Interviewer: How does an antibody grip a patch made mostly of loops, where backbone groups and charged side chains lie among small hydrophobic spots? That is the problem on this thioesterase from unclassified Gammaproteobacteria.

The target is: MGDPRTDLQNKIRGAIPISEAMQFSIEELGPLSIMVRAPLAPNVNIHGTGFAGSIYSIAVLAGWGLSMHIMDQLDMNGELVVSRAEIKYRAPVTGSIECRAVVGDAESREFQDNFNDTGKGRLSLTIEVGDAPQAVLSGTFYAVAKS

The starting antibody Fv is: VH: DVQLQESGPSLVKPSQTLSLTCSVTGDPSTITLLSWIRKFPGNRLEYMGYVSYAGYAYYNPSLKSRISITRDTSKNQYYLDLNSVTTEDTATYYCANADWDYWGQGTLVTVSA VL: DIVLTQSPATLSVTPGNSVSLSCRASQSDDLLIHWYQQKSHESPRLLIKYDSKLESGIPSRFRGRGRGTRFRLSINSVETEDFGMYFCQQISLLPYTFGGGTKLEIK

Modelled complex:
Amino acid sequence: MGDPRTDLQNKIRGAIPISEAMQFSIEELGPLSIMVRAPLAPNVNIHGTGFAGSIYSIAVLAGWGLSMHIMDQLDMNGELVVSRAEIKYRAPVTGSIECRAVVGDAESREFQDNFNDTGKGRLSLTIEVGDAPQAVLSGTFYAVAKS
Amino acid sequence: DVQLQESGPSLVKPSQTLSLTCSVTGDPSTITLLSWIRKFPGNRLEYMGYVSYAGYAYYNPSLKSRISITRDTSKNQYYLDLNSVTTEDTATYYCANADWDYWGQGTLVTVSA
Amino acid sequence: DIVLTQSPATLSVTPGNSVSLSCRASQSDDLLIHWYQQKSHESPRLLIKYDSKLESGIPSRFRGRGRGTRFRLSINSVETEDFGMYFCQQISLLPYTFGGGTKLEIK
């Protein structure tokens, strides 16, 4: 039985090859929470700060990873996709790109119940980038049951 | 950790070019961009611009085309050139890193005939 | 440009008392503010980053907060070493801008 954090990280890197180029890592993984980190260097823009595309992608990976982790814990057999995302950049990211997401107990139960009842479940997540936060992604993650 | 230090002339004549150097020591690999800031008599601070390690520069529009910020990555040095100076450019000039937690000691430049 | 207005311009305080310094932005919510202390003949010292995050090595008597266009720096139980200039800076929109400063002096 492997470490769930390492297992999830390996799953993402295996399924999403660009995530290796970003050098992301899962630093914290709780039942309903995640923190991912990526170094600035491979994700730097010409201004010397975090590249907006990398910030978006790492934030989406945090949300996707947490949603997958919740599905695994609840034995939900489905496909997970991002259906909608909006990011607001409030200030430059000048160090490591750190993304955090949390899901409440009620939201998790509704996600599972809707999936069991209709074959479709969704999570609306807020992913915060940095401590300020310097950016905020609002994303909808959608699980569809396998036939 | 890094240390930043400004250097250059303390006196410049009107209409000439003010040229300053910011030298980076310690761990220069942590510098992804370097900003220049000046403080006028009377304690007003003005952000002048930055140059990234890659060489891309941003300039405050208030300085128009008078300003140039460059760098030499082999020497870990960053440069400020301000053209056509007047007495209103008399100020203490600082360099600072991207995170604003490291500043040079500042250098006073007086523009006087 | 975003204008930051600091008030009061000068604040006289007896050591041991607490103070609050104001910084107001001319427009836009979602701005992020840094706070600095600058003593005579010294460079600015970062105290508070991103409205409320205490910089490493800064005493816990310093506290920042912000909402909308209104930002404040509080100093609980002012010590003699706290006298000097205080500046706010917005770091969200280029060009970055600074407030005009508040001078904290002994009463």

Designer: Numbering runs sequentially along each chain, without an antibody scheme. Every structure and change in binding here is a prediction, not a measurement.

Interviewer: VH A98, in CDR-H3, rests against target T94. What does A98W do?

Designer: Predicted affinity falls sharply, and the mutant has no reliable pose. Tryptophan is probably too bulky for the space beside T94.

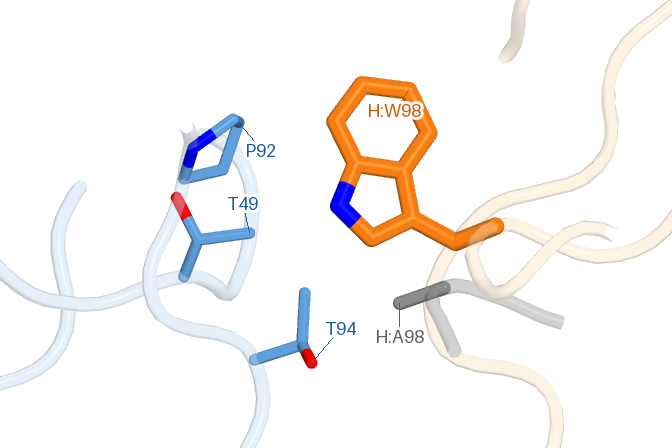
VH A98W near target T49, P92 and T94, with the old side chain gray, the new one orange and target residues blue. The close-ups each come from a single predicted structure, whose polar contacts are dashed; a bond that most other predictions lack is treated as absent in the text.

Interviewer: And VH A98P, at that same contact?

Designer: It ranks higher and becomes the running best. Proline still meets T94, although VH T32 loses its contact with target L40. The compact ring may steady the loop without crowding the target.

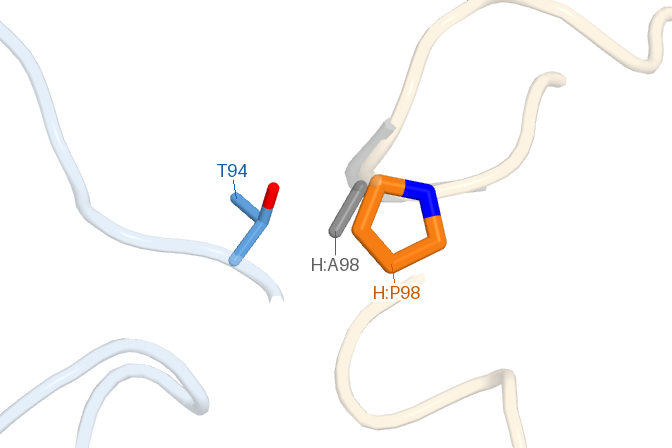
VH A98P beside target T94.

Interviewer: VL S92, in CDR-L3, hydrogen-bonds to the backbone of target R90. What about S92G?

Designer: That mutant ranks lower. Glycine only grazes R90, so the likely cost is the missing hydrogen bond, perhaps along with a looser loop.

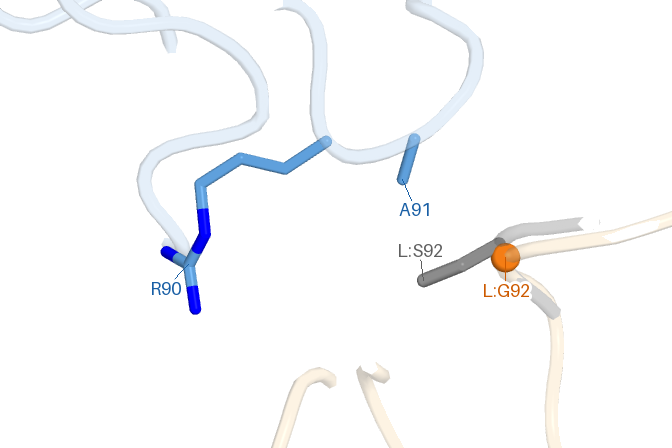
VL S92G beside target R90 and A91.

Interviewer: VL Y50, in CDR-L2, lies against target A132 and Q134 and hydrogen-bonds to the latter. How does Y50L fare?

Designer: Predicted affinity falls. Leucine keeps the A132 contact but loses both interactions with Q134, suggesting that tyrosine's reach and hydroxyl matter here.

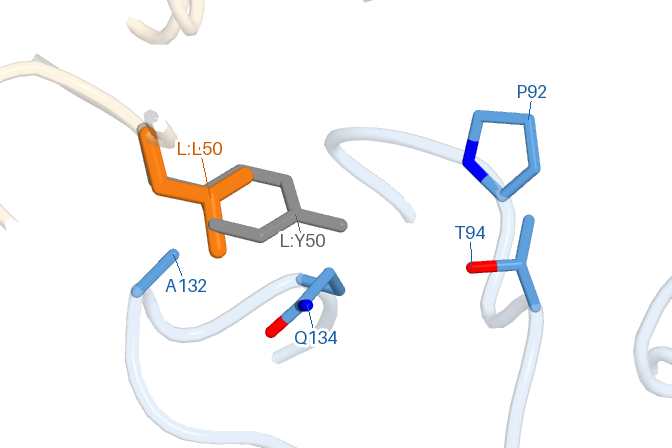
VL Y50L with target P92, T94, A132 and Q134.

Interviewer: Back in CDR-H3, VH D99 hydrogen-bonds to target T94. What happens with D99A?

Designer: Predicted affinity rises, and the mutation joins A98P in the running best. Alanine hardly reaches T94. Stripping water from a charged aspartate may cost more than that hydrogen bond repays.

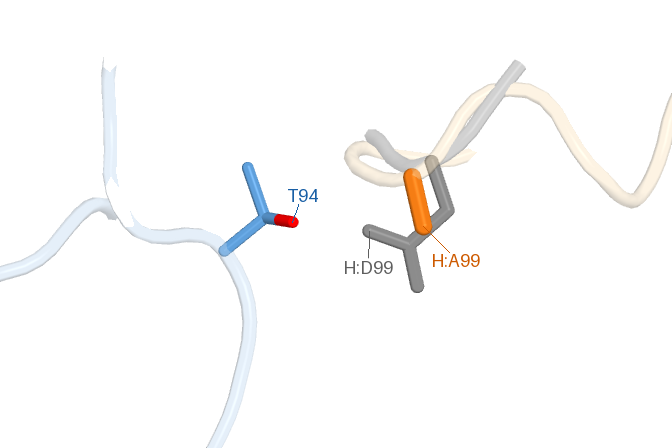
VH D99A beside target T94.

Interviewer: VL Y96, in CDR-L3, just brushes target P92. And Y96F?

Designer: It ranks about level, so the running best keeps tyrosine. Phenylalanine brushes P92 too, and the hydroxyl appears to contribute little.

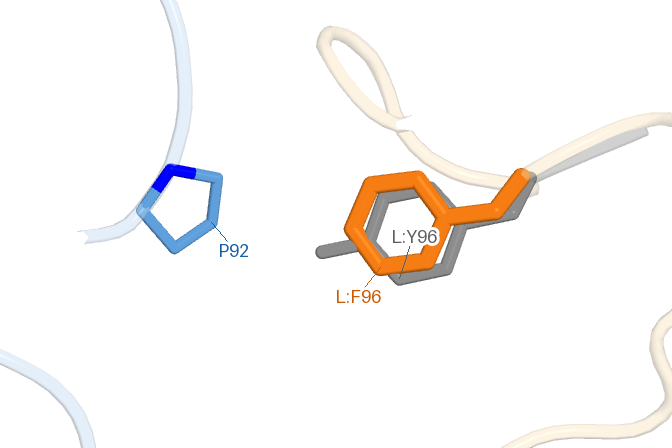
VL Y96F beside target P92.

Interviewer: VL D30, in CDR-L1, now forms salt bridges with target K88 and R90 and leans on R90. What does D30T do?

Designer: It ranks far lower. Threonine scarcely contacts R90, and the pose shifts. A neutral side chain cannot pair with those positive charges, which probably help anchor the binder.

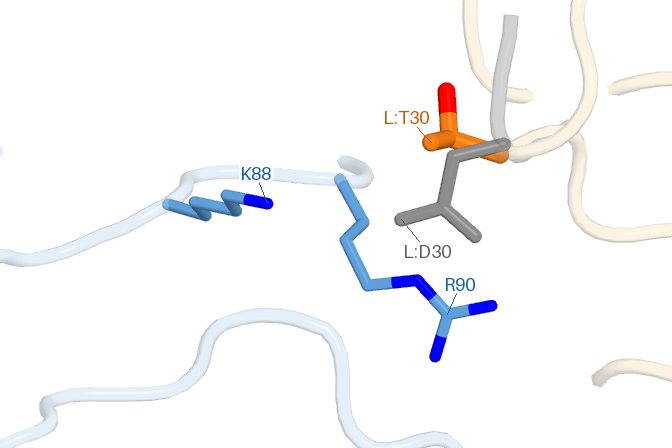
VL D30T with target K88 and R90.

Interviewer: VL I91, in CDR-L3, lightly touches target A91 and P92. What about its isomer, with I91L?

Designer: Predicted affinity falls. Leucine makes the same faint contacts, so they don't explain the drop.

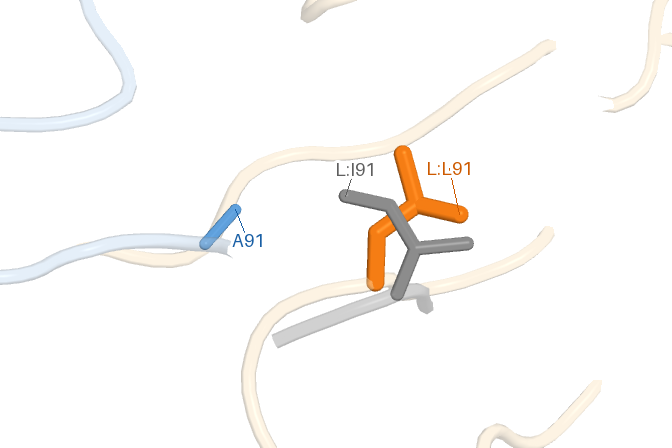
VL I91L beside target A91.

Interviewer: In CDR-H1, VH L33 sits against target G48. In CDR-H2, VH Y50 presses on and hydrogen-bonds to target H47, while VH Y56 meets target I46. How does L33D/Y50R/Y56H fare?

Designer: It ranks far lower, with no dependable pose. Putting charged and polar groups in place of these packing side chains may spoil the fit to that loop, but no single mutation can be blamed.

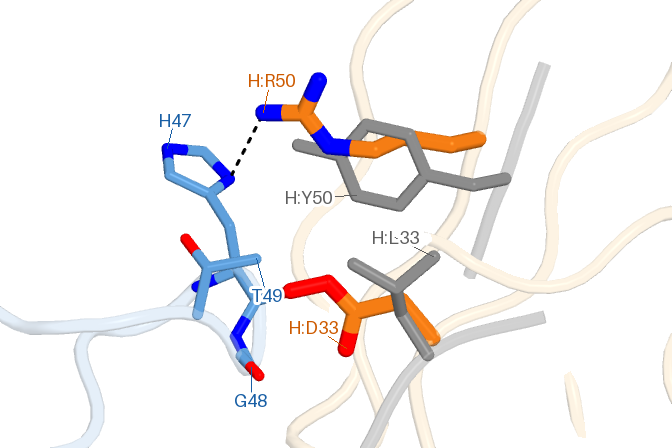
VH L33D/Y50R with target H47, G48 and T49.

Interviewer: Take VH L33F with VL L94M/P95Q. VH L33 contacts target G48, while neither CDR-L3 residue has a lasting target contact.

Designer: Predicted affinity rises, and all three enter the running best. VH F33 covers target G48 and T49, VL M94 grazes target H47, and VL Q95 still lacks a steady partner. VL L32 loses its contact with target A132. The broader aromatic surface plausibly helps, though this mutant doesn't isolate it.

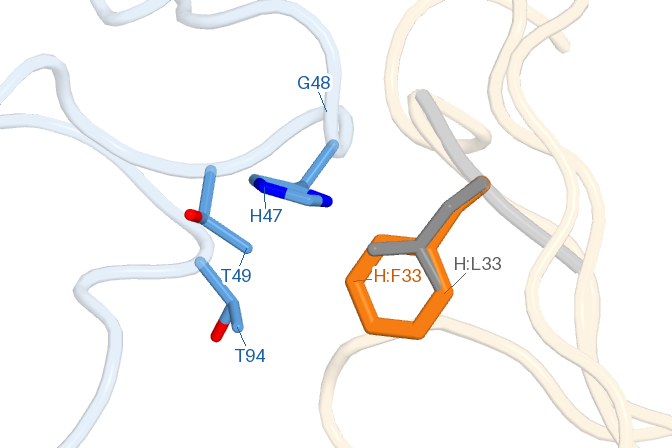
VH L33F with target H47, G48, T49 and T94.

Interviewer: VH Y50 still hydrogen-bonds to target H47. What follows from Y50G?

Designer: The mutant ranks lower. Glycine makes no stable target contact, VH F33 trades G48 and T49 for H47, and VH Y56 loses its contact with H47. The tyrosine seems both to supply a bond and to keep its neighbours in place.

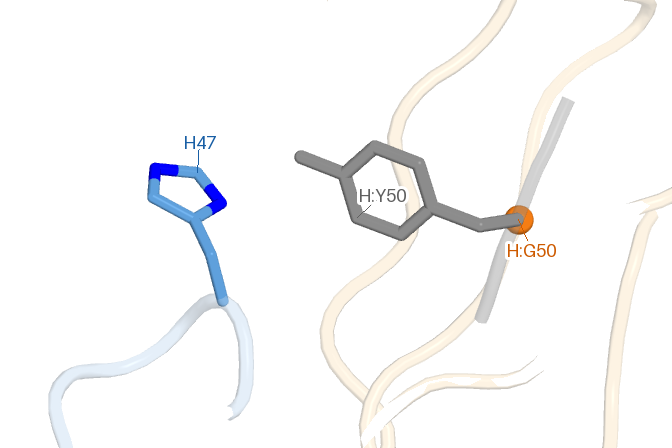
VH Y50G beside target H47.

Interviewer: VH T32, in CDR-H1, now touches target L40 and G48 and hydrogen-bonds to the G48 backbone. VH F33 covers G48 and T49, and VL M94 skims H47. What about VH T32N/F33L with VL M94L?

Designer: Predicted affinity falls. VH N32 keeps the packing without the hydrogen bond, VH L33 reaches only G48, and VL L94 still skims H47. Losing the bond, the T49 contact or both could be responsible.

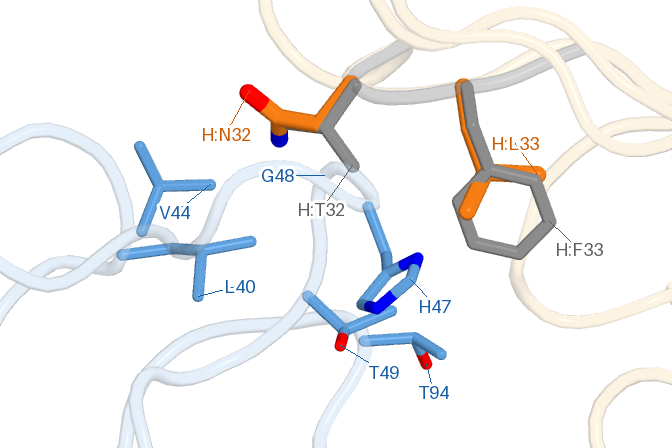
VH T32N/F33L near target L40, H47, G48 and T49.

Interviewer: Consider VH F33H/Y56H with VL L32R. VH F33 lies on target G48 and T49, VH Y56 on I46 and H47, and VL L32, in CDR-L1, on R90.

Designer: Predicted affinity falls steeply, and no trustworthy pose emerges. Arginine might repel target R90, and the histidines offer less hydrophobic surface, but these effects can't be separated.

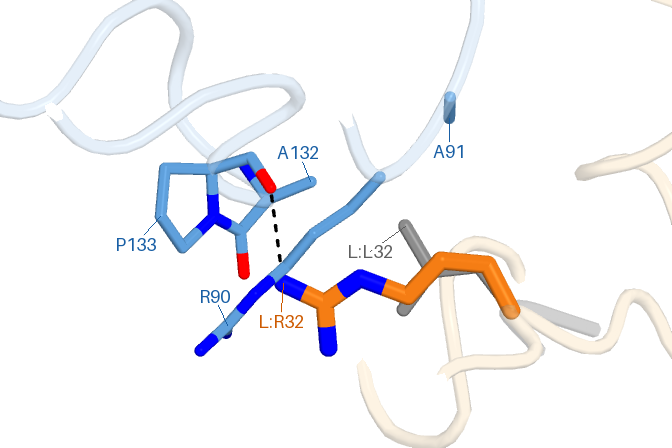
VL L32R with target R90, A91, A132 and P133.

Interviewer: VH T30, in CDR-H1, has no persistent contact with the target. And T30S?

Designer: Predicted affinity is essentially unchanged, and threonine stays. Serine finds no steady partner either, which probably explains the indifference.

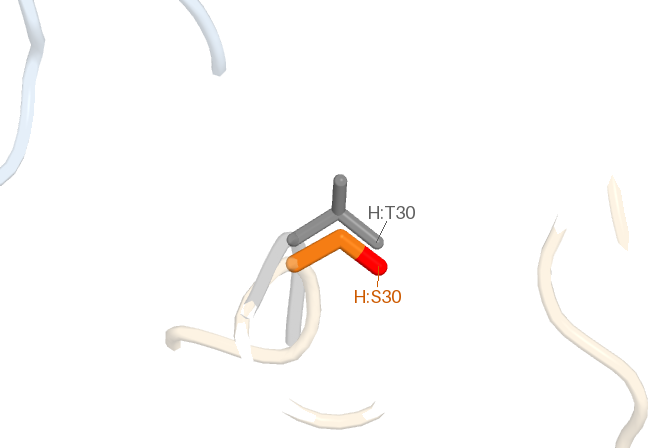
VH T30S, with no target residue close enough to draw.

Interviewer: What about VH Y56Q with VL L32D/M94T? VH Y56 rests on target I46 and H47, VL L32 meets R90, and VL M94 brushes H47.

Designer: It ranks far below the running best, and its pose is uncertain. Aspartate near R90 might look attractive, but arginine also has a hydrocarbon stem that leucine can lie against. Lost packing there or at VH Y56 is a plausible cause, though no mutation is isolated.

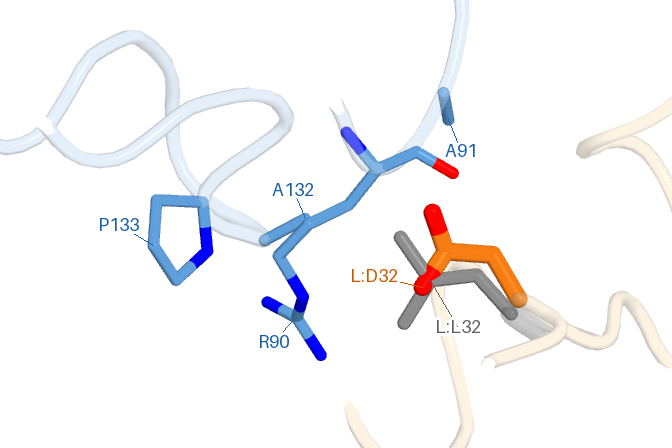
VL L32D, laid onto the earlier design's pose, with target R90, A91, A132 and P133.

Interviewer: Which design is best overall?

Designer: The one carrying VH L33F/A98P/D99A and VL L94M/P95Q. It ranks far higher than the start, and its interface is confidently predicted.

Its sequence is: VH: DVQLQESGPSLVKPSQTLSLTCSVTGDPSTITFLSWIRKFPGNRLEYMGYVSYAGYAYYNPSLKSRISITRDTSKNQYYLDLNSVTTEDTATYYCANPAWDYWGQGTLVTVSA VL: DIVLTQSPATLSVTPGNSVSLSCRASQSDDLLIHWYQQKSHESPRLLIKYDSKLESGIPSRFRGRGRGTRFRLSINSVETEDFGMYFCQQISLMQYTFGGGTKLEIK

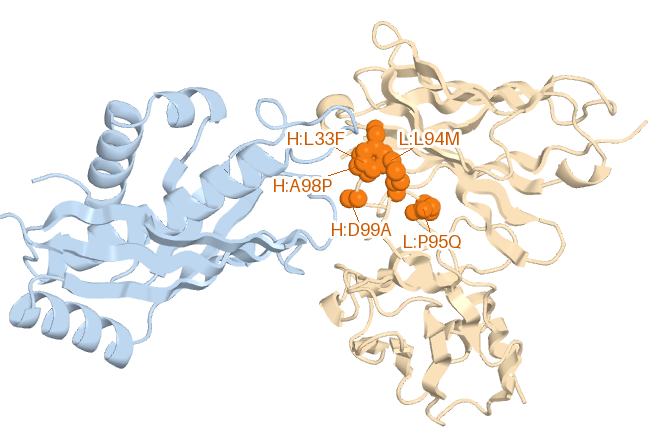
The whole final complex, with the target pale blue, the binder pale orange and side chains that differ from the start as orange spheres.

Interviewer: So what does this target want from a binder?

Designer: Along the target loop from I46 to T49, the predictions favor aromatic packing and neutral hydrogen bonds. VH F33 and Y56 supply rings, VH Y50 bonds to H47, and the small hydroxyl residues VH T32 and S52 bond to the backbone. Of these, only Y50 is tested alone. Beside target T94, they favor compact, uncharged residues, VH P98 and A99.

In the other chain, they favor acidic VL D30 facing target K88 and R90, VL S92 bonding to the R90 backbone, and VL Y50 reaching Q134. VL L32 adds packing against R90, VL K53 bonds to the backbone of target D131, and VL I91 is preferred to leucine.

The predictions argue against great bulk at VH position 98, removing the charge of VL D30, shortening either chain's Y50, or swapping several packing residues for polar or charged ones at once.